Biochemist: The target is a bacterial protein containing an HPt, or histidine phosphotransfer, domain. Its sequence is: MPTPDTTSPDRITVSIDRDLEDIVPIFLANRGKDVRTLRESLERKDFETIRMLGHRMKGDGGGYGFHTVSEIGGALELAAGRHDSPAIERLTHQLEDFLARVSVVYR

The starting binder is a nanobody, numbered sequentially rather than by an antibody scheme: QVQLVESGGGLVQPGGSLRLSCAASGFTFSIYHMNWVRQPPGKGLEWVSGIHIKAKFKTYADSVEGRFTIIRDNDKKMVYLQMTSLKTEDTAVYYCAKDKQPGSFGSGDLEDLESEGQGTQVTVSS

Predicted starting complex, target first:
């Protein structure tokens, strides 16, 4: 992808096992879909969907080595359990910001 | 349509070995994390083992680690579970399960899995 026309924000570099190179774009794209699902679910107060997505992000993020995704996922799971809409909104924004800033290098 | 057909179960004595097979069809096998789950008599399902689409990444429940080996063959669309040092508590119906989402790493959480097969019975008894 070419360099954006605007000044890029500070990048968040994540080092991932090279064997996963062909999978990581799919993983990240699915997290982008999750941002939309989280917002829609919060509007409906569907905390169970938010809990399930948080739980999945926690596990998959940790497994692939995206520790920020894993931490956000775990926090979303807990916030959903206590119906904490402001925390869910903040965490969803944090996920969106991470996805916009992440730069993956393969080792 | 997703199909998972398990085989290779049987009756075996404690300390014995078995190899379970799972033939998969109806989906793009090579992009899904695959799993074995089991249901002991009178109990709910429990996750046993998982294998990533990059087959070198394997995970096991604590109760089977060191005794069971999960293997996949993407060309043949097969998953195997090599079981050794079998114990009576390994008695269960064993099911092959695919993660619901492609590209998942696999957390060992049953909520993330689909199972379509009939399972294969493993009985470990003296």

What does the site look like?

Structural biologist: It is mostly helical. The target's Leu20, Ile23 and Tyr64 offer hydrophobic surface, with acidic Asp17, Asp19 and Asp22 nearby, while another stretch presents Arg51, His55, Arg56 and Asp60. All the structures and binding effects we discuss are computed estimates that would take experiments to confirm.

Biochemist: How is predicted binding affected by aspartate in place of the binder's Ser104?

Structural biologist: Negatively. Ser104 only grazes the target's Asp60 and Tyr64, and the mutant has no reliable pose. Repulsion from Asp60 is possible, but that is an inference.

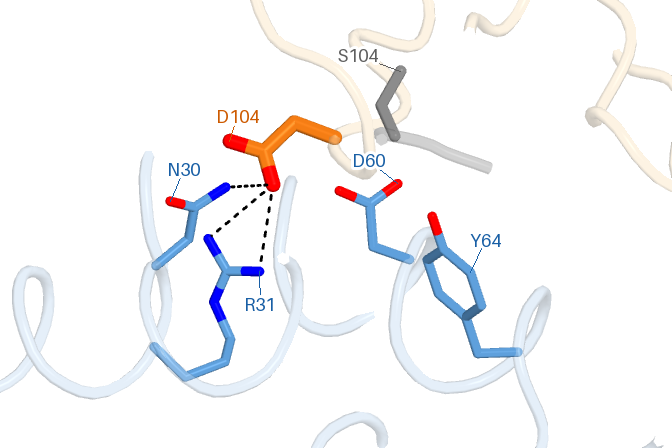
Aspartate (orange) in place of Ser104 (gray), with target Asn30, Arg31, Asp60 and Tyr64 in blue. In every panel, a dashed line is a polar contact in that particular model; a bond that most other predictions lack is treated as absent in the text.

Biochemist: Rate tyrosine in place of His52 with valine in place of Phe57: helps, hurts, or neutral?

Structural biologist: It hurts predicted binding. His52 hydrogen-bonds to and lies against target Tyr64, while Phe57 rests on target Leu20. A larger ring and a smaller hydrophobe could disturb either fit, but this design cannot be placed with confidence.

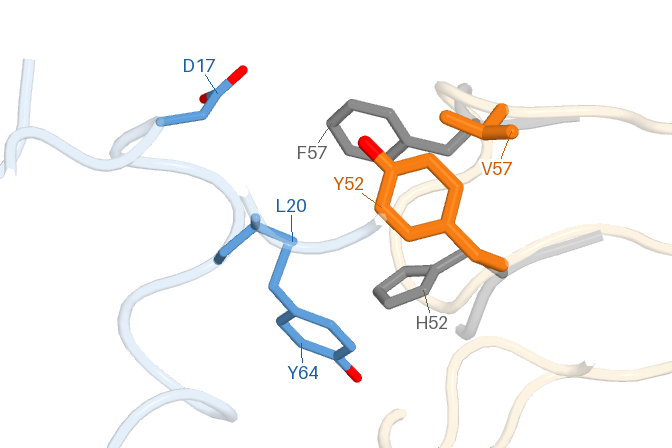
Tyrosine in place of His52 and valine in place of Phe57, with target Asp17, Leu20 and Tyr64.

Biochemist: Comment on whether arginine in place of Lys56, with glutamate in place of Gln101, favours or disfavours binding.

Structural biologist: It favours binding in the model, and this becomes the parent sequence. Arginine keeps lysine's salt bridges to target Asp17 and Asp19. Gln101 hardly reaches the target's own Arg56, whereas glutamate bridges to target Arg31 and Arg56 and lies against Asn30, though close to acidic Asp34 and Asp60. Binder Phe57 loses its packing against target Leu20. Either mutation could account for the gain.

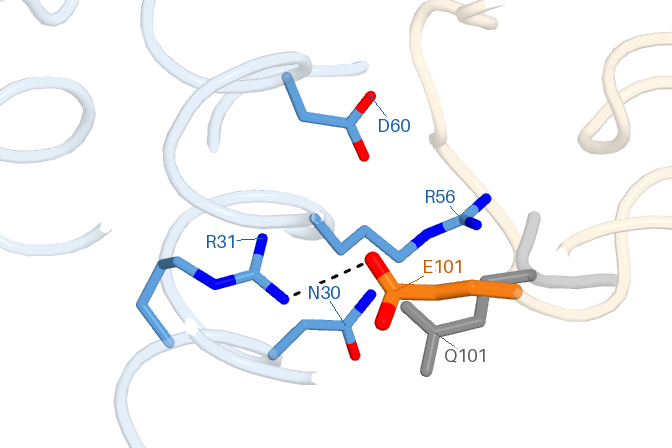
Glutamate in place of Gln101, with target Asn30, Arg31, Arg56 and Asp60.

Biochemist: How does valine in place of Ile53 affect predicted binding?

Structural biologist: Positively, so valine is carried forward. Both side chains sit against target Ile23, while binder Lys54 loses its contact there. The contacts don't explain the improvement.

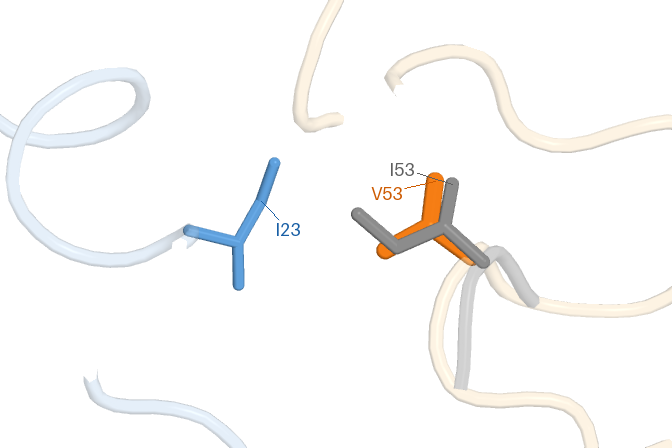
Valine in place of Ile53, with target Ile23.

Biochemist: Does asparagine in place of Glu101 help, hurt, or make no difference?

Structural biologist: It is predicted to hurt badly. Asparagine still lies against target Arg56, but both salt bridges and the contact with target Asn30 disappear. Elsewhere, binder Phe57 gains contact with target Asp19, and binder Glu111 no longer sits near target Glu48. Asparagine may be too short to make useful polar bonds here.

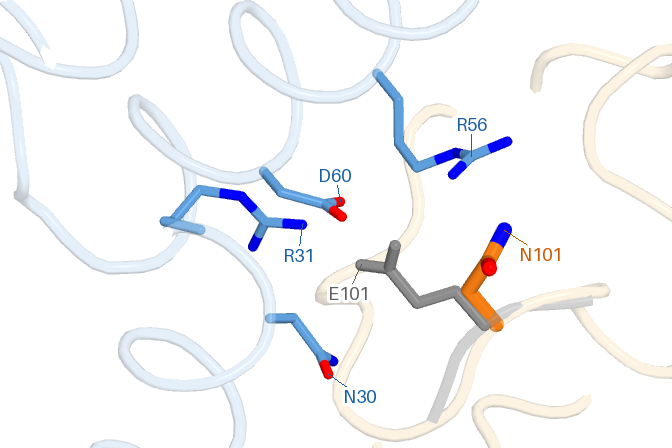
Asparagine in place of Glu101, with target Asn30, Arg31, Arg56 and Asp60.

Biochemist: Is binding favoured or disfavoured by asparagine in place of Phe57 with valine in place of Glu101?

Structural biologist: Strongly disfavoured, by the prediction. Position 57 goes from resting on target Leu20 to having no consistent contact. Valine cannot form glutamate's salt bridges and only brushes target Asn30 and Arg56. Both losses probably matter.

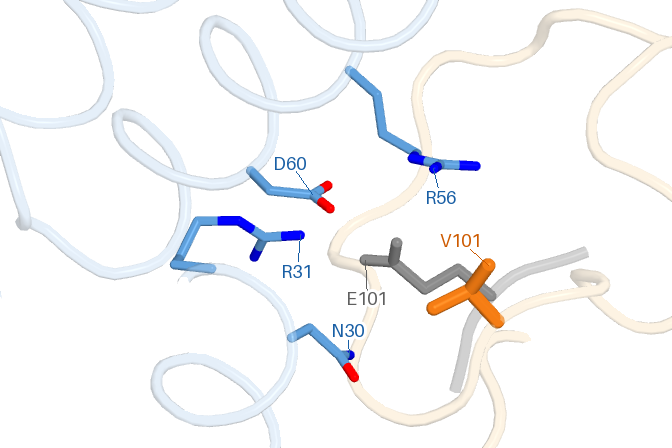
Valine in place of Glu101, with target Asn30, Arg31, Arg56 and Asp60.

Biochemist: How is modelled binding affected by alanine in place of Ile31 with glutamate in place of Phe57?

Structural biologist: Very negatively. Ile31 skims target Ile23 and Ile26, and alanine skims only Ile26. Glutamate gives up the packing against target Leu20 and may be unwelcome near the acidic patch. Binder Arg56, Gly106 and Glu111 also lose their bonds to target Asp19, Asp60 and Arg51, respectively.

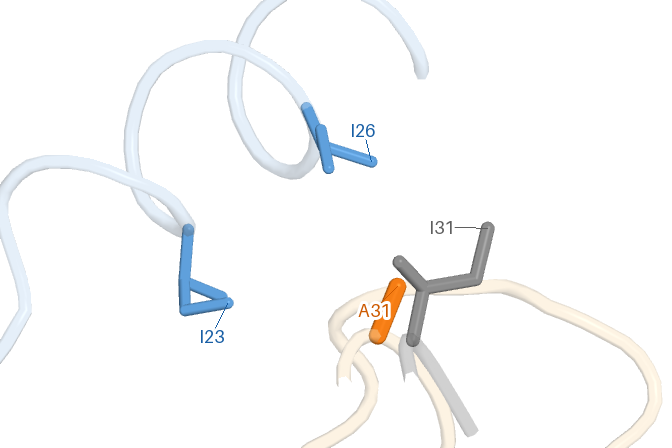
Alanine in place of Ile31, with target Ile23 and Ile26.

Biochemist: How would you rate leucine in place of Glu101 with tyrosine in place of Ser104?

Structural biologist: It hurts predicted binding severely, and no trustworthy pose emerges. Leucine cannot make polar bonds to the target's arginines, and tyrosine may be too bulky where serine makes only light contact.

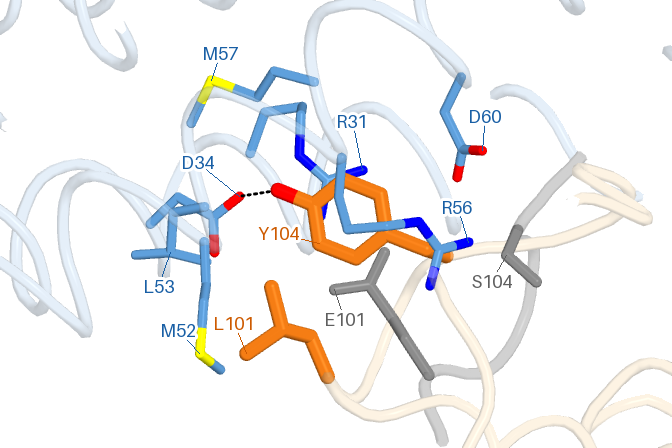
Leucine in place of Glu101 and tyrosine in place of Ser104, with target residues including Arg31, Arg56 and Asp60.

Biochemist: Does glutamate in place of Pro102, with phenylalanine in place of Gly103, favour or disfavour binding?

Structural biologist: It favours predicted binding, and both join the parent sequence. Proline lies against target Ile26 and makes a backbone hydrogen bond to Asn30, whereas glutamate just grazes Asn30. Phenylalanine keeps glycine's backbone bond to target Tyr64 and adds packing against Ile23 and Ile26. Binder Lys54 regains target Ile23, Phe57 gains target Asp17 and Asp19, and Glu101 leaves target Asn30. Covering the isoleucines plausibly outweighs the losses, though neither mutation is tested alone.

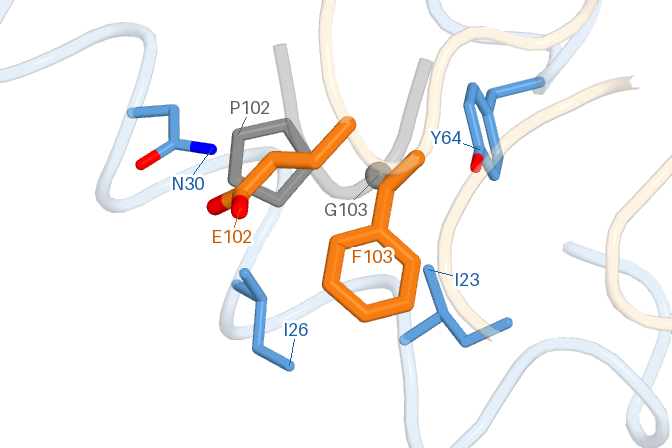
Glutamate in place of Pro102 and phenylalanine in place of Gly103, with target Ile23, Ile26, Asn30 and Tyr64.

Biochemist: What happens to binding with glutamine in place of the binder's Arg56 and isoleucine in place of Ser104?

Structural biologist: It is predicted to fall sharply. Glutamine loses the salt bridges to target Asp17 and Asp19, scarcely reaching the latter. Isoleucine presses against target Asp60, which serine only brushes. Lost charge pairing and a hydrophobe against a carboxylate could each be costly.

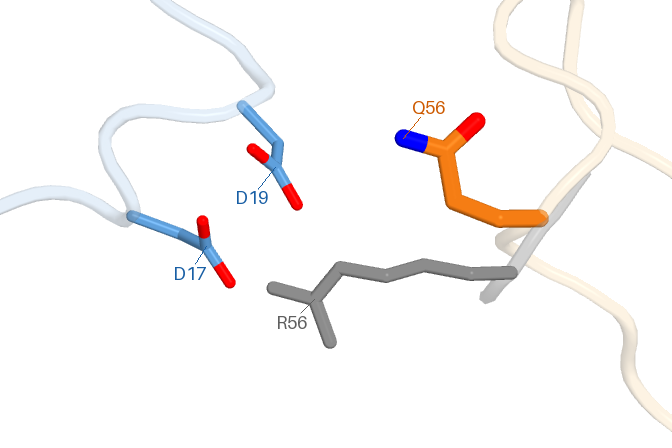
Glutamine in place of binder Arg56, with target Asp17 and Asp19.

Biochemist: Rate asparagine in place of the binder's Arg56 with leucine in place of Glu102.

Structural biologist: It hurts greatly in the prediction, with no dependable pose. Glu102 has little contact to lose, so I suspect the removal of arginine's salt bridges, without excluding an effect of leucine.

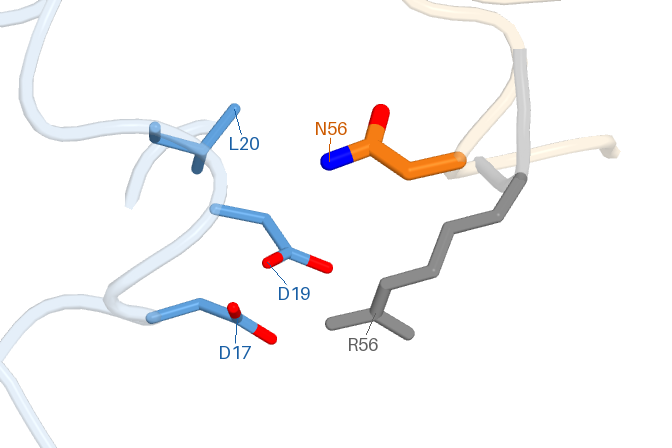
Asparagine in place of binder Arg56, laid onto the parent's pose, with target Asp17, Asp19 and Leu20.

Biochemist: Comment on tryptophan in place of Val53 with tyrosine in place of Phe57.

Structural biologist: The pair strongly disfavours modelled binding. Tryptophan leans on target Ile23, which valine by now only skims. Tyrosine keeps target Leu20 but loses Asp17 and Asp19, and binder His52 stops packing against target Tyr64. The added bulk may shift neighbouring contacts.

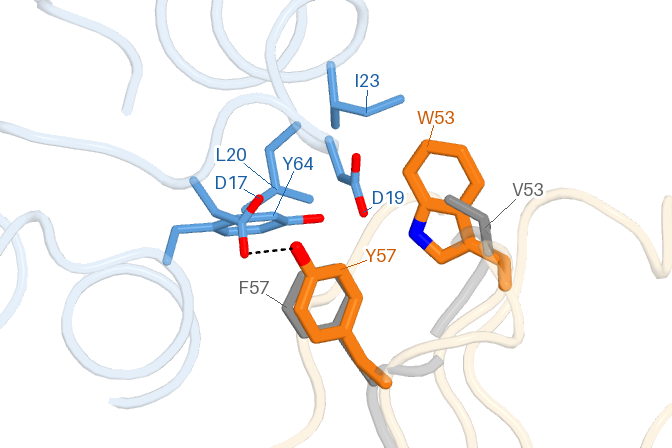
Tryptophan in place of Val53 and tyrosine in place of Phe57, with target Asp17, Asp19, Leu20, Ile23 and Tyr64.

Biochemist: How is predicted binding affected by phenylalanine in place of Lys54 with leucine in place of the binder's Arg56?

Structural biologist: Very negatively. The parent's two basic residues pair with target Asp17, Asp19 and Asp22. The mutant's placement is uncertain, but hydrophobic side chains cannot supply those salt bridges, which likely explains the drop.

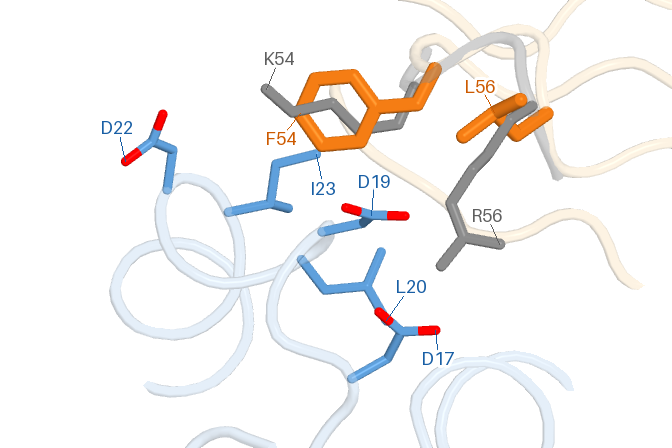
Phenylalanine in place of Lys54 and leucine in place of binder Arg56, with target Asp17, Asp19, Leu20, Asp22 and Ile23.

Biochemist: Histidine in place of Lys100: helps, hurts, or neutral?

Structural biologist: It hurts, in the model. Histidine settles against target Arg56, which lysine hardly meets. That arginine loses its salt bridge with binder Glu101 and gains one with binder Asp112, perhaps a poor exchange.

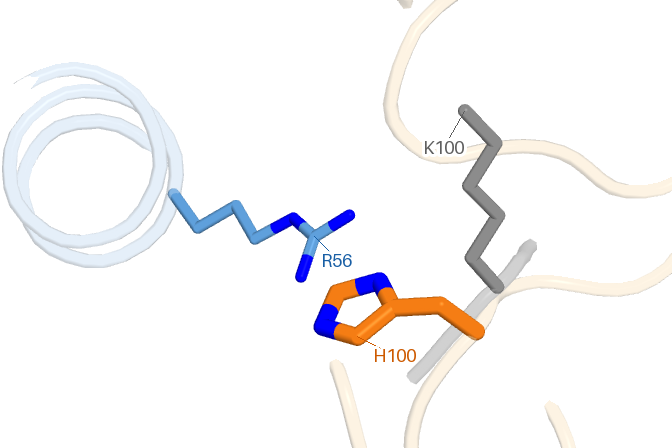
Histidine in place of Lys100, with target Arg56.

Biochemist: Does histidine in place of both the binder's Arg56 and Ser104 favour or disfavour binding?

Structural biologist: It disfavours predicted binding by a wide margin. His56 touches and hydrogen-bonds to target Asp19, but both salt bridges are gone. His104 lies against target Arg56 and Asp60, making more contact than serine. Mostly neutral histidine may substitute poorly for arginine, or may crowd position 104.

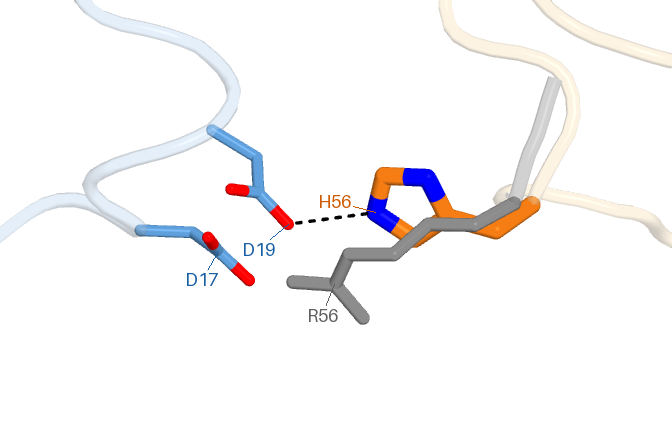
Histidine in place of binder Arg56, with target Asp17 and Asp19.

Biochemist: How does binding respond to lysine in place of the binder's Arg56 with methionine in place of Phe103?

Structural biologist: It is expected to be much weaker. Yet lysine keeps both salt bridges, and methionine keeps the packing against target Ile23 and Ile26 and the backbone bond to Tyr64. The contacts leave this result unexplained.

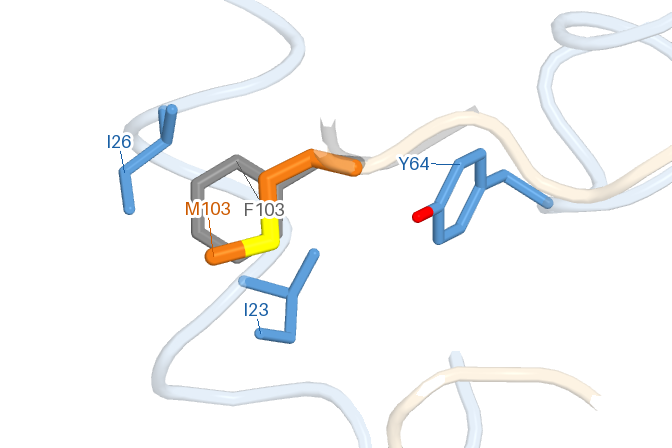
Methionine in place of Phe103, with target Ile23, Ile26 and Tyr64.

Biochemist: Rate glutamate in place of Lys54 with leucine in place of Glu102.

Structural biologist: It hurts computed binding a great deal, and the pose is unresolved. Lys54 pairs with target Asp22 and rests on Ile23, so reversing its charge probably creates repulsion. Leucine, replacing a residue that merely grazes target Asn30, may also contribute.

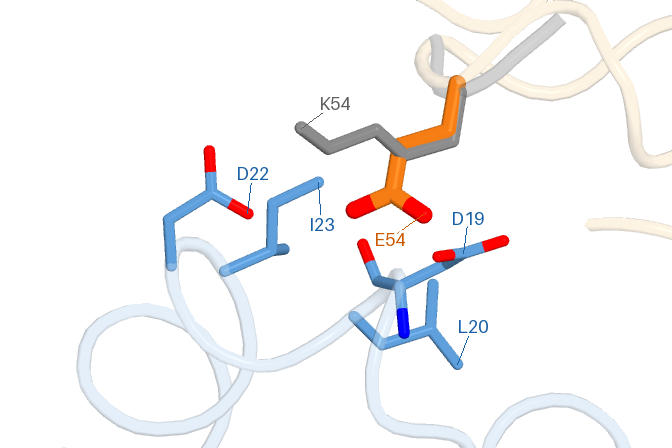
Glutamate in place of Lys54, laid onto the parent's pose, with target Asp19, Leu20, Asp22 and Ile23.

Biochemist: Comment on whether glutamine in place of Glu101 favours or disfavours binding.

Structural biologist: It does neither appreciably in the prediction, so the parent sequence stays. A hydrogen bond to target Arg56 replaces the salt bridges to target Arg31 and Arg56. Since the shorter asparagine fares so badly, albeit in an earlier parent, reach and polarity may matter more here than charge.

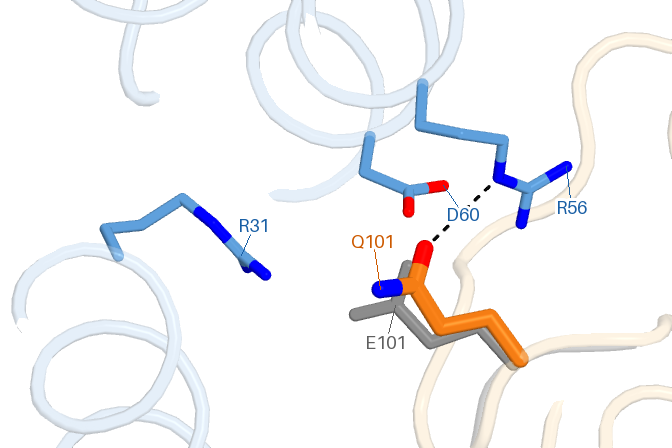
Glutamine in place of Glu101, with target Arg31, Arg56 and Asp60.

Biochemist: Which design comes out best overall?

Structural biologist: The one carrying Val53, Arg56, Glu101, Glu102 and Phe103. Its predicted binding is far better than the starting nanobody's, with moderate confidence in the interface. Its sequence is: QVQLVESGGGLVQPGGSLRLSCAASGFTFSIYHMNWVRQPPGKGLEWVSGIHVKARFKTYADSVEGRFTIIRDNDKKMVYLQMTSLKTEDTAVYYCAKDKEEFSFGSGDLEDLESEGQGTQVTVSS

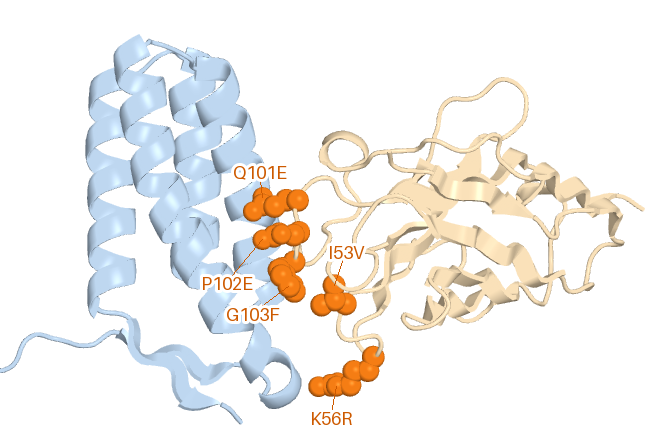
The final complex, with the target pale blue, the binder pale orange and the mutated side chains as orange spheres.

Biochemist: So what does this target want from a binder?

Structural biologist: The predictions favour positive side chains facing its acidic patch: binder Lys54 at target Asp22, and binder Arg56 at target Asp17 and Asp19. They favour rings on its hydrophobic surface, with Phe57 on target Leu20, Phe103 on target Ile23 and Ile26, and His52 and the unvaried Phe105 on target Tyr64. Position 101 suits glutamate or glutamine, long enough to bond to target Arg56, and position 53 suits a compact valine. Binder Asp109 and Glu111 meet target His55 and Arg51, though no mutation tests them.

The predictions argue against removing those positive charges, replacing Phe57, shortening residue 101, enlarging Ser104 or putting histidine at 100. Much of that rests on paired mutations, so the cost of each alone is often uncertain.